Shaping a nanobody against a Deinococcus alanine racemase

A lone arginine sits in a loop of our target, an alanine racemase from an unclassified Deinococcus (possibly just one domain of it). It is the only positively charged residue in a site that also takes in strands, helices and several acidic side chains.

The target: APAHLRAHVPLTPVMTVQASVTHLHTVPAGETVSYGGLWRATRDTPVATVGIGYADGYPRNATGRAEVLVAGQRRPVLGRICMDQLMIDVTGLNVQPGDPVTLWTQRELTVTDVAAWGGTVEYEVLTGVGDRVERQMGETP

The starting binder, a 112-residue nanobody: EVQLVESGGGLVQAGGSLRLSCVASGITISNHTMAWYRQPPGNERDWVATIRRKLFFYADSVKGRFTVSRDNAKNTLYLQMNSLEPEDTATYYCWDLEYKIWGQGTLVTVSS

Predicted complex (target, then binder):
């Protein structure tokens, strides 16, 4: 990330940001997972729904590029990032509803990665999702 | 009257676990941004974890060890603390952003 953008958010707390798996289902071969048919299963695919979308501040334009961490592994977001949810391929993973899905950390899947996928800068990702929480904590009496 | 009341603190050996509770009364916390903070003896109050809608935020010092959660039916915020270290010794406070109120705190002491 550009150094001047890091200087504009120099006291951002080191944080891990997570959402939760809300649903699991198997998508049959030949079917899609989200509006618009941007991804189609080539085989019966176990898919997890994650309770975060662009209305929650996750970059909508990261569609087709985004990855998350789940059960210790990087997995691509399948199809379109929706208003309140996104989908991931959990083949070979032991995933249940309620399990954490990591959106970014300081070291792996960073806010820089998310910004790049969304065609934006770190500052905008932080203000959409993380900065509001950070400022609220810094404004405690 | 609006109150947050923390409980579940105590003395625990390093490597142990505790679950803190923060029971809210006089308000419904189901959609509130809420956080846990801790104040080590003689130090400033430090942020630990936040729950905001569908997202969970953790300080790097506690990630992978602590889990924040909320039970809307019980109007209660939780902090599950695993793999506790002496550096986790602090008074832990619950914070509700919407009402800008703190609980009274619950002391956690982690011994070696």
């Amino acid at each position: 990330a550009p150094a001047h953008l890091r200087a504009h958010v120099p006291l951002t707390p080191v944080m891990t940001v997570q959402a939760s798996v809300t649903h699991l289902h198997t998508v049959p071969a030949g079917e899609t997972v989200s509006y618009g048919g941007l991804w189609r299963a080539t085989r019966d695919t176990p898919v997890a729904t994650v309770g975060i979308g662009y209305a929650d501040g996750y970059p909508r334009n990261a569609t087709g590029r985004a990855e998350v961490l789940v059960a210790g592994q990087r997995r691509p977001v399948l199809g379109r990032i929706c208003m309140d949810q996104l989908m991931i391929d959990v083949t070979g993973l032991n995933v249940q509803p309620g399990d954490p899905v990591t959106l970014w950390t300081q070291r792996e899947l960073t806010v820089t990665d998310v910004a790049a996928w969304g065609g934006t800068v770190e500052y905008e990702v932080l203000t959409g999702v993380g900065d509001r929480v950070e400022r609220q904590m810094g404004e405690t009496p | 009257e609006v109150q947050l009341v923390e409980s579940g603190g105590g003395l625990v050996q390093a490597g142990g676990s505790l679950r803190l509770s923060c029971v809210a009364s006089g308000i419904t916390i189901s959609n509130h941004t809420m956080a846990w903070y801790r104040q080590p003896p003689g130090n400033e109050r430090d942020w630990v974890a936040t729950i905001r809608r569908k997202l969970f935020f953790y300080a790097d010092s506690v990630k992978g060890r602590f889990t924040v959660s909320r039970d809307n039916a019980k109007n209660t915020l939780y902090l599950q603390m695993n793999s506790l270290e002496p550096e986790d010794t602090a008074t832990y406070y619950c914070w509700d952003l919407e009402y800008k109120i703190w609980g009274q705190g619950t002391l956690v002491t982690v011994s070696s």

Every structure and every change in binding here was computed, and none was measured. Numbering runs sequentially along each chain, without an antibody scheme. In each round a script made swaps in the parent, the best design so far.

1. The first round made R52T in CDR2 and L97E in CDR3. Neither old residue had contacts to report, since the starting nanobody could not be reliably placed on the target. The variant's predicted interaction gained greatly in strength, and it became the parent. T52 only grazed target V133, while E97 lay against target R132 and hydrogen-bonded to Q136. An acid plausibly suited that positive, polar spot better than leucine, though either swap could have driven the gain.

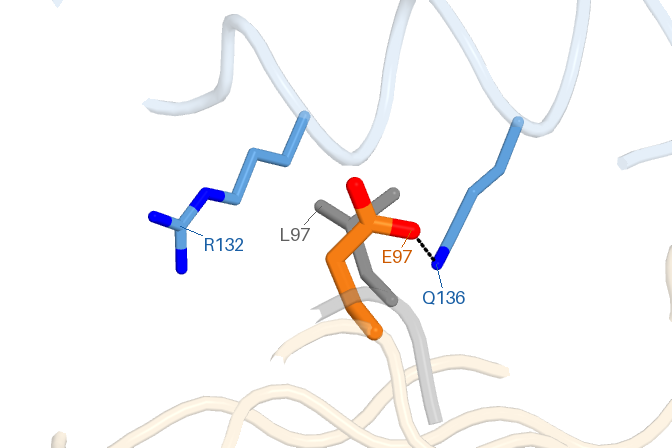
L97E beside target R132 and Q136, with the old side chain gray, the new one orange and the target's residues blue. Each close-up shows one of several predicted models, with close polar atoms joined by dashes; the description keeps to bonds found in a majority of the models.

2. Next came K54R/F57Y in CDR2. K54 formed a salt bridge with target D56, and F57 rested on target M15, V17 and V133. With these swaps, predicted binding went down sharply, and no trustworthy pose remained. Arginine kept the charge, so suspicion fell on tyrosine's hydroxyl, which is costly to bury among greasy side chains.

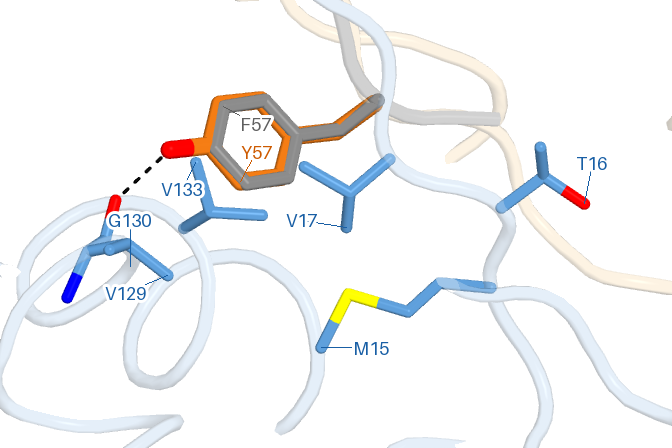
F57Y among target M15, V17, V129 and V133.

3. A35N/K54Q changed a CDR1 alanine that brushed target Q136, along with the lysine paired with target D56. The complex was predicted to form less readily, and its geometry became uncertain. Glutamine could not keep the salt bridge, and asparagine may have crowded the alanine's spot.

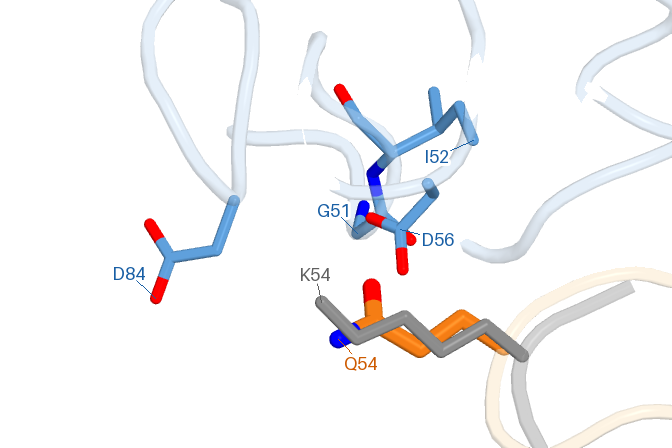
K54Q near target G51, I52, D56 and D84.

4. E97R/E98R reversed the charge of neighboring CDR3 residues. E97 touched target R132 and Q136, and E98 formed a salt bridge with R132. The modelled affinity fell steeply, leaving no dependable pose. Putting arginines opposite the target's arginine probably turned attraction into repulsion.

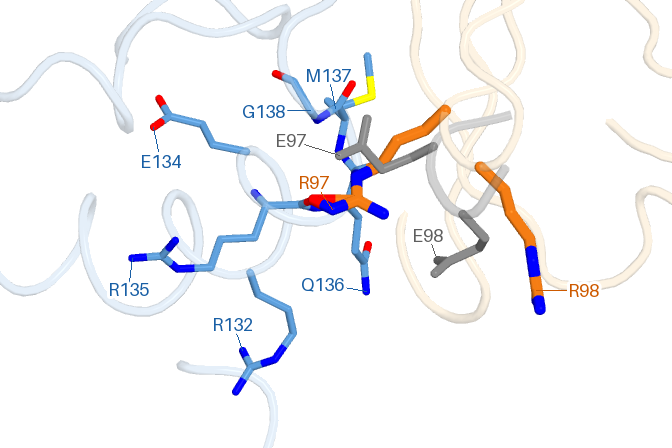
E97R/E98R facing the target stretch that includes R132, R135 and Q136.

5. F56I/E97T touched both CDR2 and CDR3. Binder F56 lay on target Q18 and A19, its backbone hydrogen-bonded to that of Q18, while E97 met target R132 and Q136. The variant was expected to bind far less tightly than the parent and could not be placed with confidence. Isoleucine lacks the broad ring, and threonine lacks glutamate's charge and reach, so either loss may have mattered.

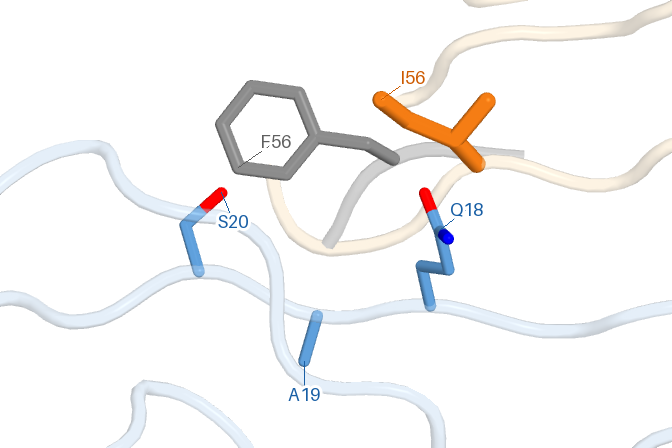
F56I beside target Q18, A19 and S20.

6. K54L/F57Y returned to the lysine bridging to target D56 and the ring on target M15, V17 and V133. In the model, this binder stuck much worse than the parent and had no settled pose. The tyrosine again looked suspect, but leucine also gave up the charge pair.

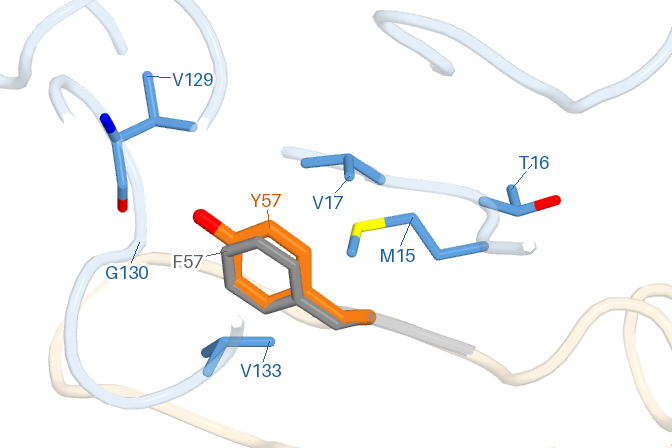
F57Y near target M15, V17 and V133, with the variant laid onto the earlier design's pose.

7. F57K/Y58L replaced adjacent CDR2 aromatics. F57 covered the target's hydrophobic patch, and Y58 made a backbone-to-backbone hydrogen bond with target T16. The computed interaction lost much of its strength, and the placement became unreliable. Leucine can still offer the backbone bond, whereas lysine's charge seemed a poor match for methionine and valines.

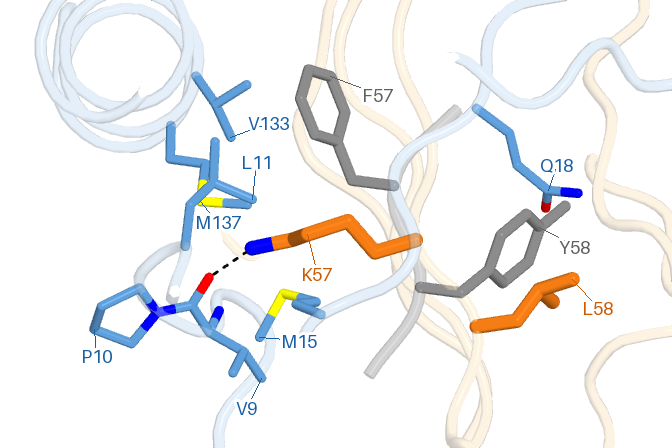
F57K/Y58L with target residues including L11, M15, Q18 and V133.

8. T33I/T52K replaced threonines in CDR1 and CDR2 that made only glancing contact with target Q136 and V133, respectively. Predicted binding went up substantially, and both swaps were carried forward. I33 leaned on target R132, and K52 lay along target V133 and hydrogen-bonded to the backbone of V129. The longer side chains apparently reached surface that the threonines had missed. The gain came even though binder K54 lost its salt bridge to target D56.

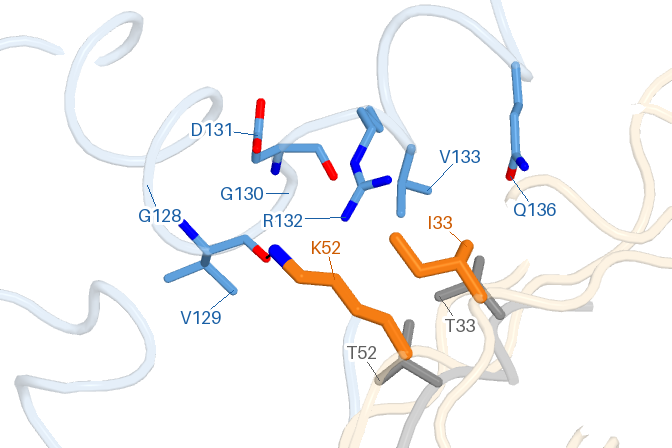
T33I/T52K by target V129, R132, V133 and Q136.

9. T50S/Y58N shrank a pair of CDR2 side chains. T50 touched target V133 and hydrogen-bonded to Q136, while Y58 paired its backbone with target T16. Upon these swaps, the modelled complex formed less readily. The new residues kept those contacts, but the binder's framework K63 no longer touched target T16. The smaller side chains may have fitted less snugly.

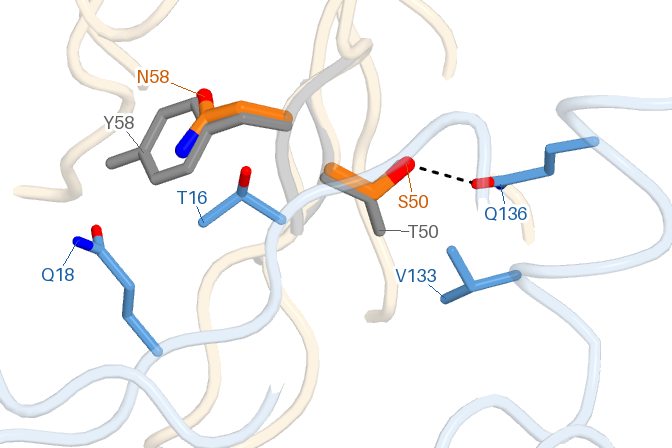
T50S/Y58N alongside target T16, Q18, V133 and Q136.

10. I33T/E97F altered the isoleucine on target R132 and the glutamate hydrogen-bonded to target Q136. Affinity was predicted to fall a long way, and no credible pose emerged. An earlier parent had held a pose with T33, which pointed toward the phenylalanine, a side chain unable to replace glutamate's hydrogen bond.

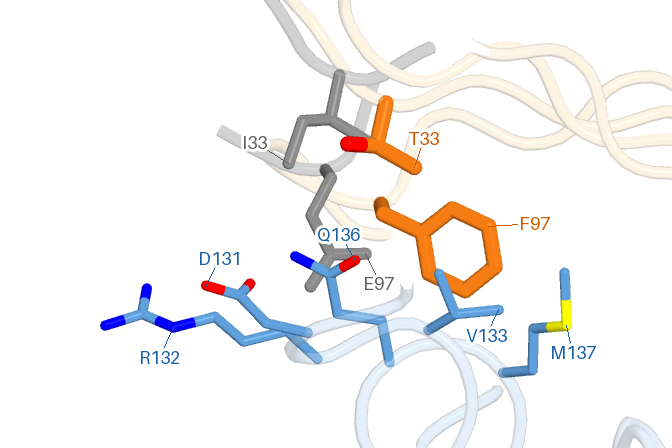
I33T/E97F near target R132, V133 and Q136.

11. I33L/Y58L put leucine in place of the residue resting on target R132 and the one backbone-paired with target T16. By prediction, the variant bound far less tightly than the parent. Yet L33 still lay on R132 and L58 kept the backbone bond, so the contacts did not explain the drop.

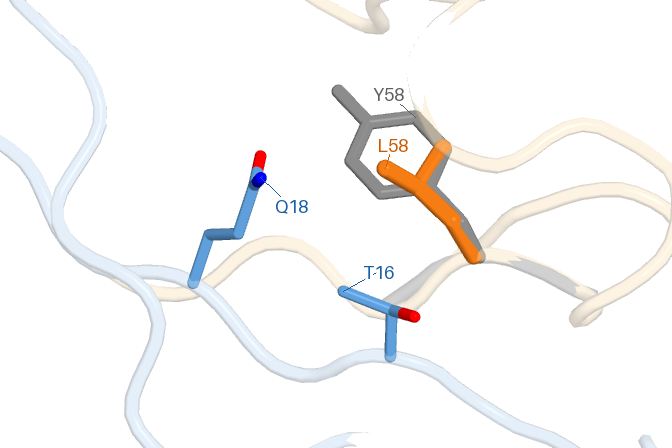
Y58L next to target T16 and Q18.

12. F56A/F57Y changed both CDR2 phenylalanines. F56 lay along target Q18, and F57 now nestled among target M15, V17, V129, G130 and V133. This binder was modelled as sticking much worse than the parent, with no clear pose. Every variant with Y57 had now fared badly, consistent with an unwelcome hydroxyl, though each had a second swap, here the loss of a whole ring.

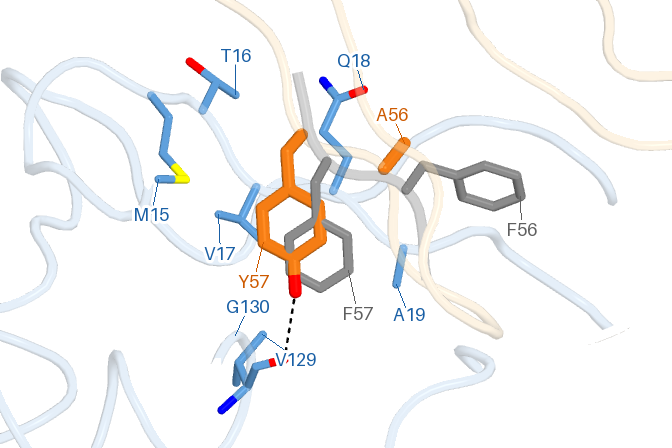
F56A/F57Y near target M15, V17, Q18 and V129.

13. K54R/A59L changed lightly engaged CDR2 residues. K54 by now only skimmed target Q18, A19, S20, G51 and D84, and A59 just reached target V14. The predicted interaction gained strength, making this the new parent. R54 lay on target G51, restored the salt bridge to D56 and hydrogen-bonded to the backbone of D84, probably helped by its wide guanidinium group. L59 still only brushed V14, but binder D60 gained hydrogen bonds to target T16 and the backbone of Q106, so either swap may have helped. The result also strengthened the case against Y57 in round 2.

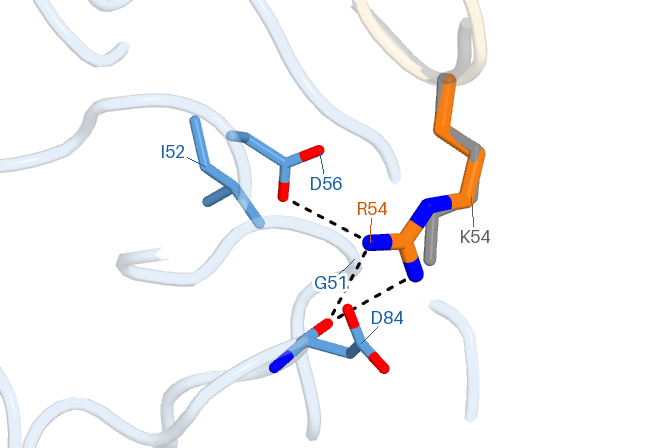
K54R among target G51, I52, D56 and D84.

14. K52R/F56E replaced the lysine on target V129 and V133 and the ring on target Q18. Computed binding went down heavily, and the pose was no longer reliable. Arginine, also present here in the starting design, may have been too bulky, while glutamate traded a flat packing surface for a charge.

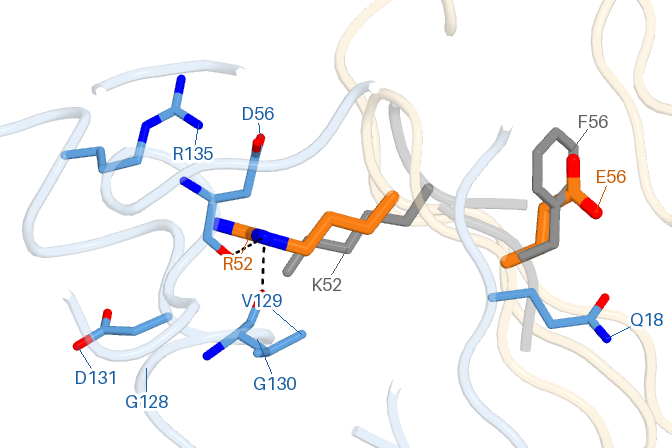
K52R/F56E with target residues including Q18, D56, V129 and G130.

15. R54V/F57L changed the arginine engaging target G51, D56 and D84 and the ring filling the target's hydrophobic patch. The complex was predicted to form far less readily. V54 touched G51 and D56 without the polar bonds, and L57 reached only V17. The binder shifted: its W47 and L55 picked up target P10 and V129, but I33 left target R132 and Y37 left target T140 and P141. The smaller side chains probably anchored CDR2 too loosely.

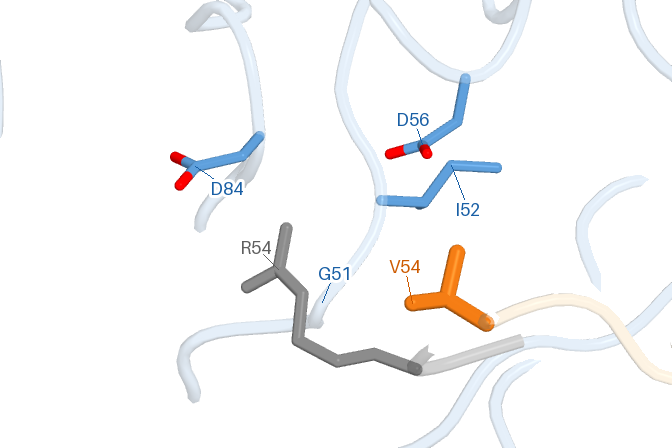
R54V near target G51, I52, D56 and D84.

The best design came from round 13. It carried T33I/R52K/K54R/A59L/L97E and was predicted to bind far better than the start, with a confidently modelled interface.

Its sequence: EVQLVESGGGLVQAGGSLRLSCVASGITISNHIMAWYRQPPGNERDWVATIKRRLFFYLDSVKGRFTVSRDNAKNTLYLQMNSLEPEDTATYYCWDEEYKIWGQGTLVTVSS

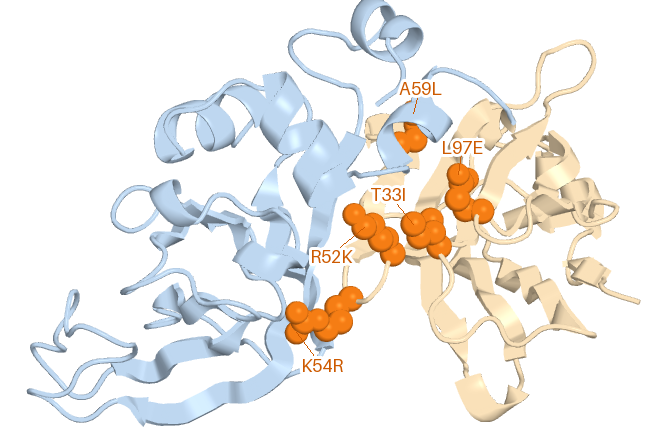
The final complex, with the target pale blue, the binder pale orange and side chains that differ from the start as orange spheres.

So what did this target want? Swaps always came in pairs, so single positions are read by inference. The predictions favored a CDR2 running along the target's strand, with the backbones of binder F56 and Y58 bonded to target Q18 and T16, and both rings retained. They favored phenylalanine at binder position 57, over target M15, V17, V129 and V133. Designs with tyrosine, lysine or leucine there all fell far behind.

Around that core, the predictions favored complementary charge: binder R53 and R54 facing target D56, and binder E97 and E98 facing target Q136 and R132. They also favored binder I33 on target R132, K52 reaching the backbone of target V129, and T50 bonded to target Q136. The framework completed the modelled interface, with Y37, W47 and W102 covering the target's tail from Q136 to P141 and D60 holding target V14, T16 and Q106. The things to avoid, by these predictions, were positive charges at binder positions 97 and 98, neutral residues at 54 or 97, and trimming the CDR2 aromatics.